Engineer: A loop phenylalanine sits in this site, between helices that supply leucines, lysines and more aromatic rings. The target is an excisionase family DNA-binding protein from Burkholderiaceae, possibly just one domain of it, and the binder is an 82-residue minibinder.

Target: MMTKEHVQRSTDEIISTSEAAKLLFVSHPHVLKLIEEGKLPLHHVTGQNRFLRRVDVLDYKAKKKVEAGAFFRTQTEDLNPPDL

Starting design: PSREEARKLLLEVIRELKEVDPEAARIIRNQYIYADSDEEFVKDVIDELELMIKEAKRKGEEKLYRVSKKYREKFIELKENN

Predicted structure:
């Protein structure tokens, strides 16, 4: 039986915008744009630093990869690297 | 014609970047993944290529600099002609 601590740690993982940029494999200014446009939920702000939930970033990534998949399946294999 | 042209140019820049810096190619491809329109995609790619130009110049990465500069100009031309 999984403990409350294990579930809480999974849902409470908070990452910086720089870490989010690495997960999405985009530039840091792009992450800031996504937050400003309301596409990535902001968790909190401390000073000048913005923080997000890791699960929210991964959910966004998964959603957008599904939406983009149709385009890449109809293109050459040059656009389908393994981790994109 | 702008949609087909933007996607064709995306394929061109990805192919050239893969020969120079595969991670840069991945970043550019992802501009298309996260854009909600072809217009937004073109603006996002231009911004990203400008960042690559600055970084490549700072690091002395001449091949990345030349490819990034070439395609920033091509995407700007595409944006202005449409």
């Amino acid at each position: 039986m999984m403990t409350k601590e294990h579930v809480q740690r999974s849902t409470d993982e908070i990452i910086s915008t720089s870490e989010a940029a690495k997960l999405l494999f985009v530039s840091h200014p792009h992450v800031l744009k996504l937050i400003e446009e309301g596409k990535l939920p902001l968790h909190h702000v401390t000073g000048q630093n913005r923080f997000l939930r890791r699960v929210d970033v991964l959910d966004y990534k998964a959603k957008k990869k599904v939406e983009a998949g149709a385009f890449f399946r109809t293109q050459t294999e040059d656009l389908n690297p393994p981790d994109l | 014609p702008s949609r087909e042209e933007a996607r064709k140019l995306l394929l061109e820049v990805i192919r050239e970047l893969k020969e120079v810096d595969p991670e840069a190619a991945r970043i550019i491809r992802n501009q298309y993944i996260y854009a909600d329109s072809d217009e937004e995609f073109v603006k996002d790619v231009i911004d990203e290529l400008e960042l690559m130009i600055k970084e490549a110049k700072r690091k002395g990465e001449e091949k990345l600099y030349r490819v990034s500069k070439k395609y920033r100009e091509k995407f700007i031309e595409l944006k202005e002609n449409n």

Analyst: That phenylalanine is the target's Phe25. Every structure and binding verdict here is predicted, not measured. Each mutant is compared with the working design, the best so far, and replaces it only by doing better.

Engineer: Take E23L/Y34H/E48H. Binder Glu23 lies against target Phe25, and Glu48 hydrogen-bonds to target Ser27. Tyr34 bonds to the backbone of target Leu24 and touches Val26, His30, Tyr60 and Lys64.

Analyst: This is a far poorer predicted binder, with no reliable placement on the target. Histidine may be too short to fill the tyrosine's niche, though any of the substitutions could be responsible.

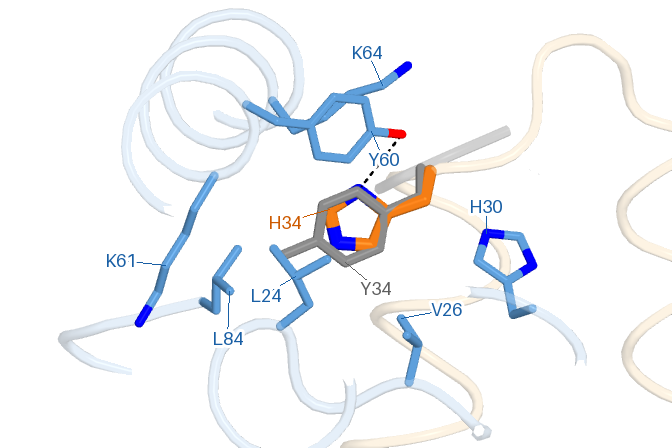
Y34H near target Leu24, Val26 and Tyr60, with the old side chain gray, the new one orange and target residues blue. Here and below, any dashes link polar atoms that lie close in one sampled model; some don't hold up in repeat predictions, and the text doesn't count them.

Engineer: What about R29K/Y32M/Y34F? In binder helix 2, Arg29 meets target Phe72, Pro81, Leu84 and the Leu79 backbone. Tyr32 rests on target Phe71 and Phe72, and Tyr34 bonds to target Leu24.

Analyst: These are expected to hurt badly, and the docking becomes uncertain. Losing a ring at 32 and a hydroxyl at 34 could both matter.

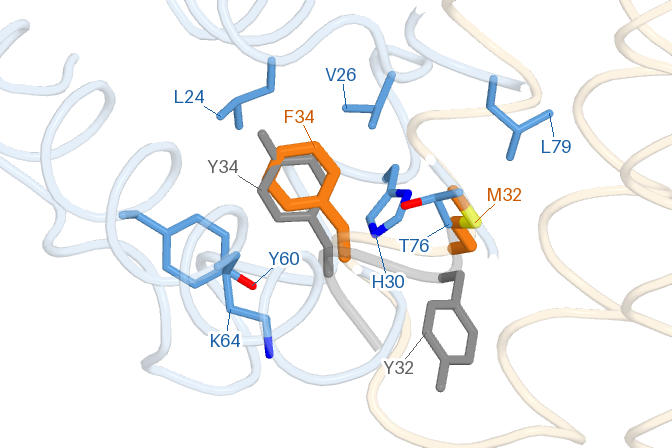
Y34F and Y32M with target Leu24, Tyr60, Thr76 and Leu79.

Engineer: In R26H/Q31V/E40N, binder Arg26 touches target Phe25 and Leu84, and Gln31 bonds to target His30. Glu40 pairs with target Lys33 and Lys39 but lies near Glu37.

Analyst: The mutant is a better predicted binder and becomes the working design. His26 keeps the same partners, Val31 leans on target His30, and Asn40 has no lasting contact. Binder Asp47 now pairs with target Lys33, though binder Lys43 also nears that lysine. Relieving repulsion from target Glu37 may contribute, as may valine's nonpolar fit.

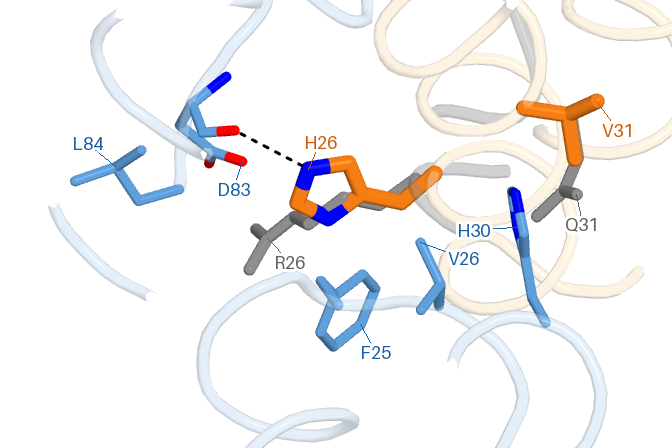
R26H and Q31V with target Phe25, His30 and Leu84.

Engineer: And K18Y/V31A/Y34E? Binder Lys18 touches target Leu79, Val31 touches target His30, and Tyr34 sits among target Leu24, Val26, Tyr60 and Lys64.

Analyst: Predicted binding is much poorer, without a dependable pose. Glutamate at 34 puts a charge in largely nonpolar surroundings, a plausible cost on top of shrinking Val31.

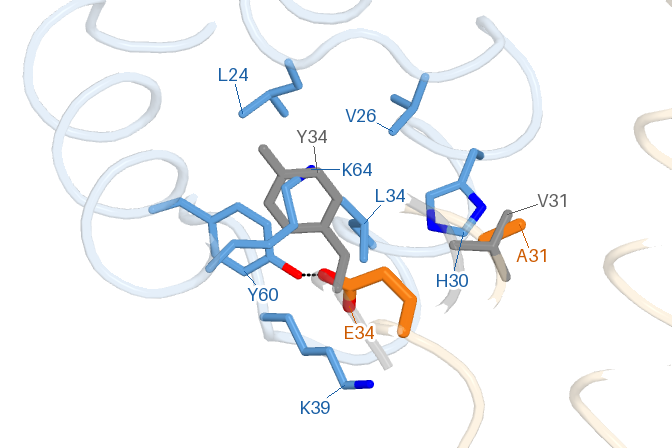
Y34E and V31A with target Leu24, Val26, His30 and Tyr60.

Engineer: L10D/E48G alters binder Leu10, which contacts target Phe72 from helix 1, and Glu48, which bonds to target Ser27 from helix 3.

Analyst: The pair is expected to hurt greatly, and no clear complex emerges. Aspartate is a poor partner for a phenyl ring, while glycine gives up the side-chain bond and may loosen its helix.

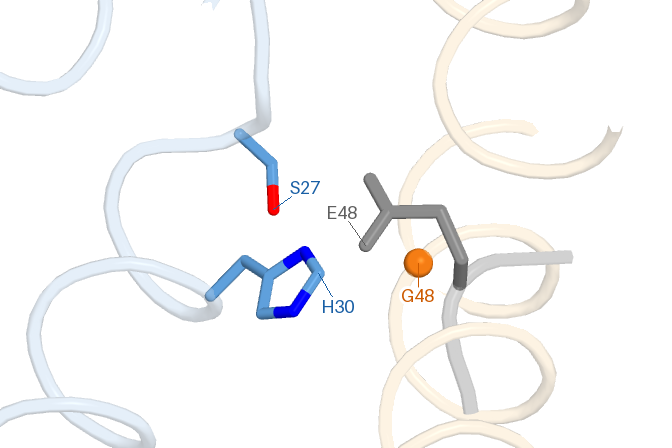
E48G near target Ser27 and His30, with the mutant overlaid on the earlier design's pose.

Engineer: How does N30G/Y32W/A35S fare? Binder Asn30 bonds to the backbone of target Leu24 and Phe25, Tyr32 meets target Phe71 and Phe72, and Ala35 grazes target Lys64.

Analyst: It is a much poorer predicted binder whose position is unresolved. Glycine cannot replace the amide's hydrogen bonds, and tryptophan may crowd the phenylalanines.

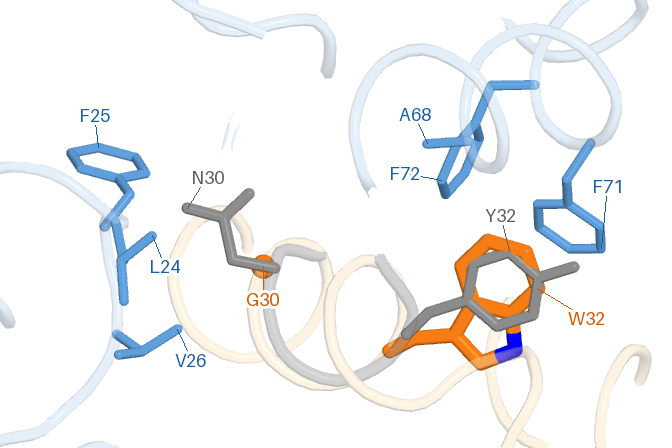
N30G and Y32W with target Leu24, Phe25, Phe71 and Phe72.

Engineer: Y32R/Y34R/D47N replaces both of those binder tyrosines, with their aromatic and nonpolar contacts, plus Asp47, which forms a salt bridge with target Lys33.

Analyst: That is expected to hurt severely, leaving no trustworthy pose. Flexible, charged arginines probably substitute poorly for rings here, and asparagine cannot keep the ion pair.

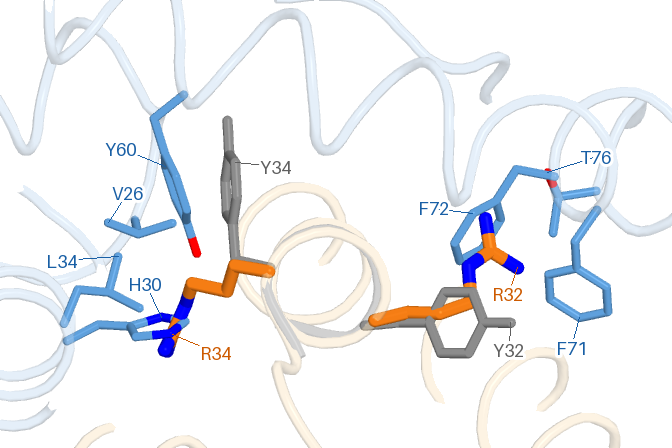
Y34R and Y32R near target Val26, Tyr60, Phe71 and Phe72, with the mutant overlaid on the earlier design's pose.

Engineer: What of E23Q/D36K/D47E? Binder Glu23 touches target Phe25, while loop residue Asp36 pairs with target Lys39 and Asp47 with target Lys33.

Analyst: Here too is a far poorer predicted binder, with uncertain docking. The charge reversal at 36 is a natural suspect, since it would set lysine against lysine, but it is not tested alone.

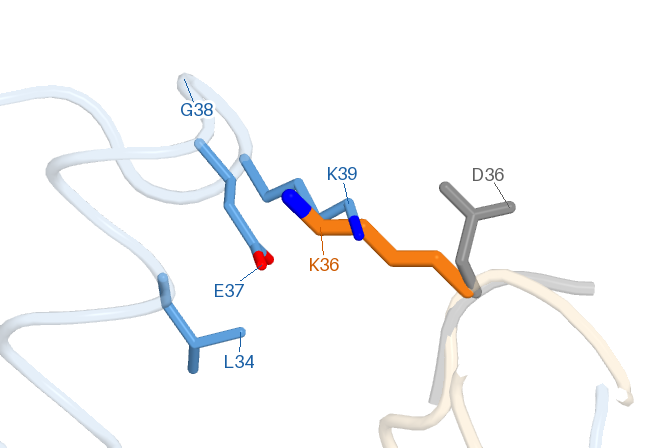
D36K near target Glu37 and Lys39, with the mutant overlaid on the earlier design's pose.

Engineer: Consider R29Y/D36Y/D44L. Binder Arg29 now touches target Phe72 and lies near the like-charged Lys65. Asp36 and Asp44 pair with target Lys39 and Lys33, respectively.

Analyst: The set is expected to hurt a great deal, and no convincing placement is found. Trading acids for bulky, uncharged groups probably suits this lysine-bearing surface poorly.

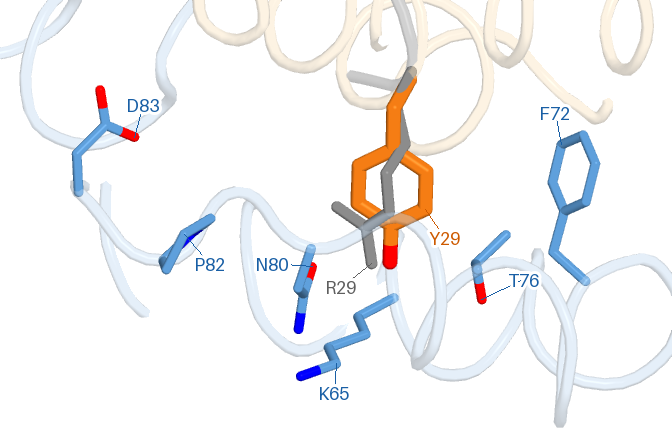
R29Y with target Lys65, Phe72 and Thr76.

Engineer: In A35E/D36W/L51Y, binder Ala35 brushes target Lys64, Asp36 pairs with target Lys39, and Leu51 rests on target Pro29.

Analyst: The result is a far poorer predicted binder in a shifted pose. Glu35 reaches target His30 and Lys39 but approaches Glu37, as does binder Asp38. Trp36 meets target Glu67, Ala68 and Phe71, and Tyr51 covers target Ser27 and Pro29. Meanwhile binder Tyr32 loses target Phe71, and Ile33 loses target Lys64. The new contacts seem not to repay the disturbance to helix 2.

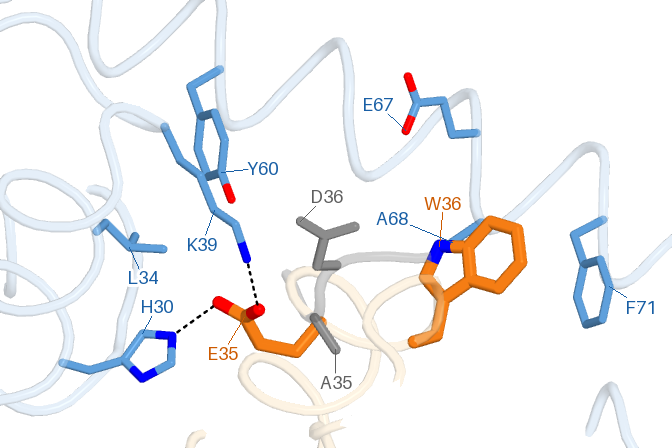
D36W and A35E with target His30, Lys39, Ala68 and Phe71, with the old binder overlaid on the new pose.

Engineer: And H26D/A35W? Binder His26 contacts target Phe25 and Leu84, and Ala35 only skims target Lys64.

Analyst: They are expected to hurt markedly, with no settled pose. Arginine and histidine both offer a flat group for those nonpolar neighbors, which short, anionic aspartate may fail to match. Tryptophan could also be too large for the loop.

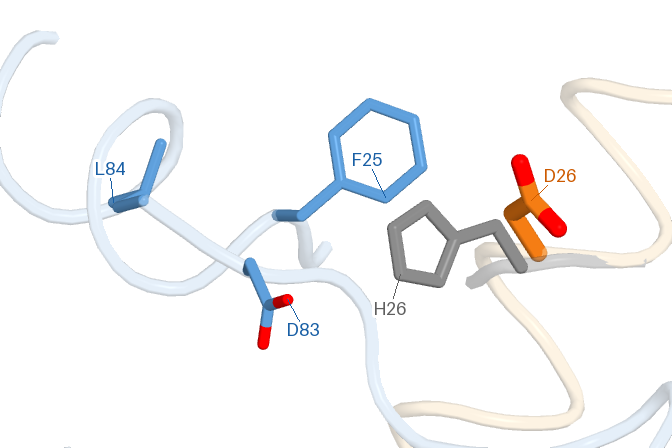
H26D with target Phe25, Asp83 and Leu84.

Engineer: K18R/D44N changes binder Lys18, which touches target Leu79, and Asp44, which forms a salt bridge with target Lys33.

Analyst: This is expected to help, and both substitutions carry forward. Arg18 makes no persistent contact in this model. Asn44 hydrogen-bonds to target Lys33, and binder Lys43 no longer sits close to that lysine. Less repulsion may be the benefit, and a neutral amide appears adequate at 44.

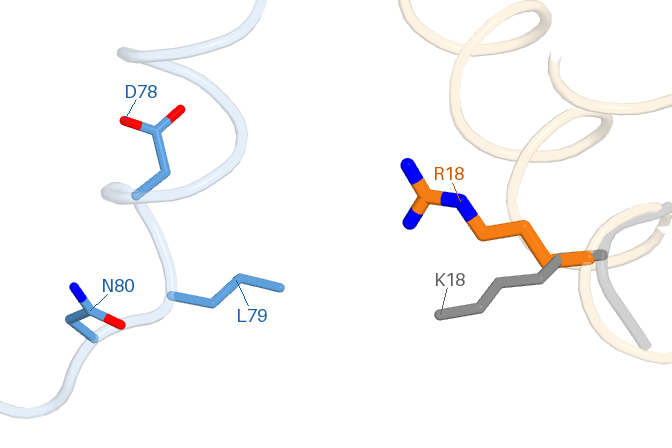
K18R with target Asp78, Leu79 and Asn80.

Engineer: What about P22K/E23D/E62P? Binder Glu23 lies against target Phe25, while Pro22 in helix 2 and Glu62 in helix 4 have no regular target partners.

Analyst: It is a better predicted binder and takes over as the working design. Asp23 still touches target Phe25, and Lys22 and Pro62 stay out of contact. Binder Leu10 loses target Phe72, and Tyr34 loses its bond to target Leu24. The contacts do not explain the gain.

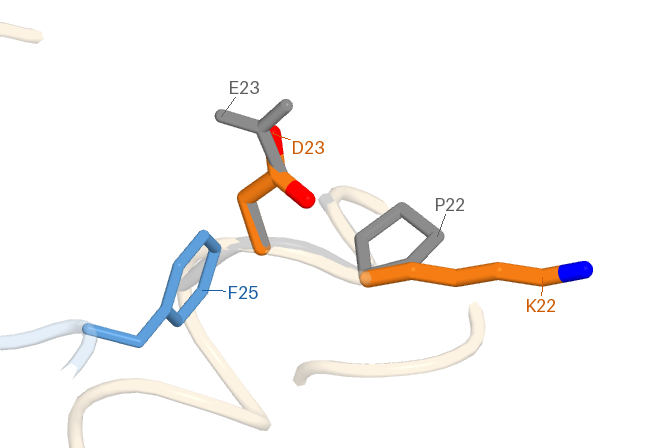
E23D and P22K with target Phe25.

Engineer: In R7Q/I14L/R29K, binder Arg7 touches target Phe71, Ile14 touches target Leu79, and Arg29 meets target Phe72, Pro81 and Leu84.

Analyst: These are expected to help and join the working design. Gln7 keeps target Phe71, while Leu14 only grazes target Phe72 and Leu79. Lys29 lies along target Phe72 and Leu84 and bonds to the backbone of Leu79 and Leu84, and binder Tyr34 regains its bond to target Leu24. Lysine may anchor the target's tail well. It also appears in the much poorer predicted binder R29K/Y32M/Y34F, which shifts suspicion there toward the tyrosine substitutions.

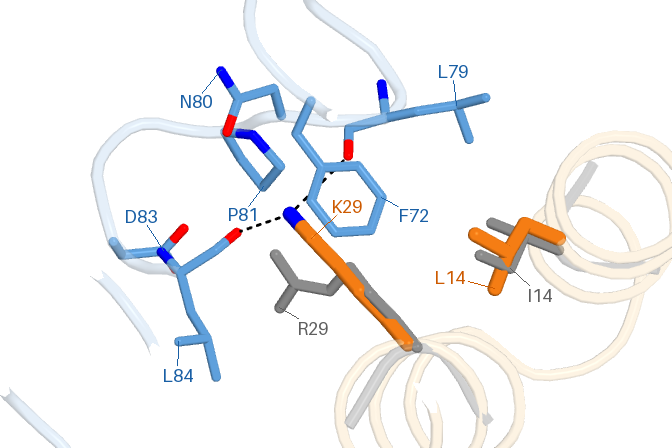
R29K and I14L with target Phe72, Leu79 and Leu84.

Engineer: How about I33Q/Y34W? Binder Ile33 contacts target Lys64, Lys65, Ala68 and Phe72. Tyr34 bonds to target Leu24 and Tyr60, and also touches Val26 and Lys64.

Analyst: That makes a far poorer predicted binder. Gln33 retains only target Ala68. Trp34 keeps the hydrogen bonds but exchanges target Val26 for Lys61, and binder Asn44 picks up target His30. Losing isoleucine's nonpolar fit is a likely cost, though tryptophan may share the blame.

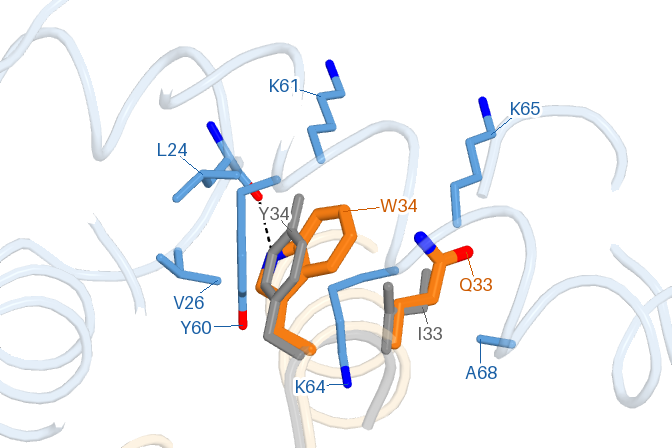
Y34W and I33Q with target Leu24, Tyr60, Lys64 and Ala68.

Engineer: L14G/L51V alters binder Leu14, in light contact with target Phe72 and Leu79, and Leu51, which rests on target Pro29.

Analyst: Expect it to hurt heavily, as the prediction yields no firm pose. Glycine may destabilize helix 1, and valine may fall short of the proline.

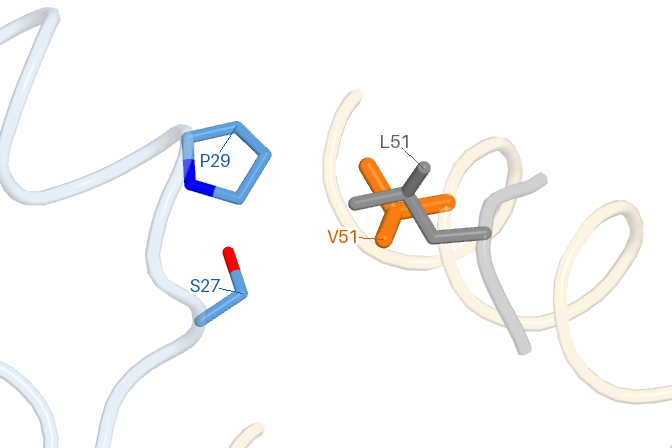
L51V with target Ser27 and Pro29.

Engineer: And K29N/L51V? Binder Lys29 holds target Phe72, Leu79 and Leu84, and Leu51 touches target Pro29.

Analyst: This mutant is a much poorer predicted binder. Neither new residue keeps a stable contact, and binder Leu10, Arg15 and Arg18 lose target Phe71, Leu79 and Asp78, respectively. Binder Asp36 gains target Lys64, and Glu48 gains the target's Ser27 backbone, apparently too little to compensate. Both replacements seem too short, though their effects cannot be separated.

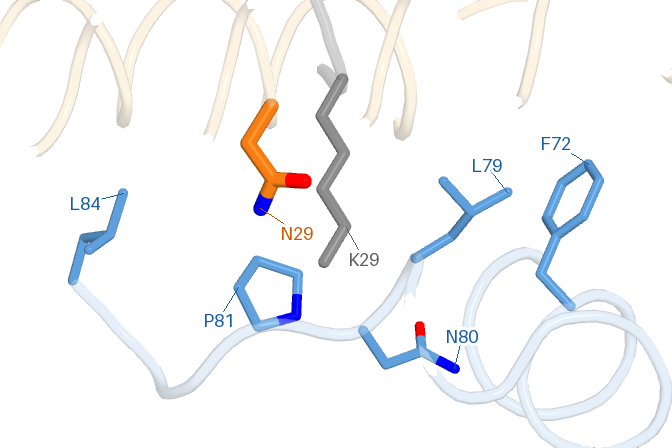
K29N with target Phe72, Leu79 and Leu84.

Engineer: Which design comes out best overall?

Analyst: The one combining R26H/Q31V/E40N, K18R/D44N, P22K/E23D/E62P and R7Q/I14L/R29K. It is a far better predicted binder than the start, with a confidently modelled interface in which binder Arg18 pairs with target Asp78 and Asn40 bonds to target Lys39.

Final design: PSREEAQKLLLEVLRELREVDKDAAHIIKNVYIYADSDENFVKNVIDELELMIKEAKRKGEPKLYRVSKKYREKFIELKENN

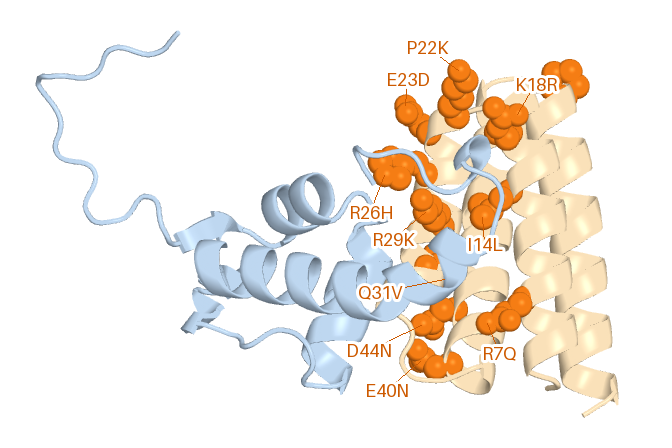
The whole final complex, with the target pale blue, the binder pale orange and side chains that differ from the start as orange spheres.

Engineer: So what does this target want from a binder?

Analyst: The predictions favor an interface centered on binder helix 2. Tyr32 and nonpolar Ile33 cover the target's Phe71 and Phe72 region, Tyr34 fits beside target Leu24 and Tyr60, and Asn30 offers an amide to the target's backbone. His26 lays a ring against target Phe25, compact Val31 meets target His30, and long, basic Lys29 reaches the target's tail.

Around that core, they favor leucines at binder positions 10 and 51, acids at 36 and 47 facing target lysines, and a hydrogen-bond acceptor at 48. Neutral amides serve at 40 and 44. They disfavor replacing either interface tyrosine, adding bulk at 35 or 36, putting glycine in the helices, and shortening 29 or 51. Since the substitutions come in groups, each preference remains an inference.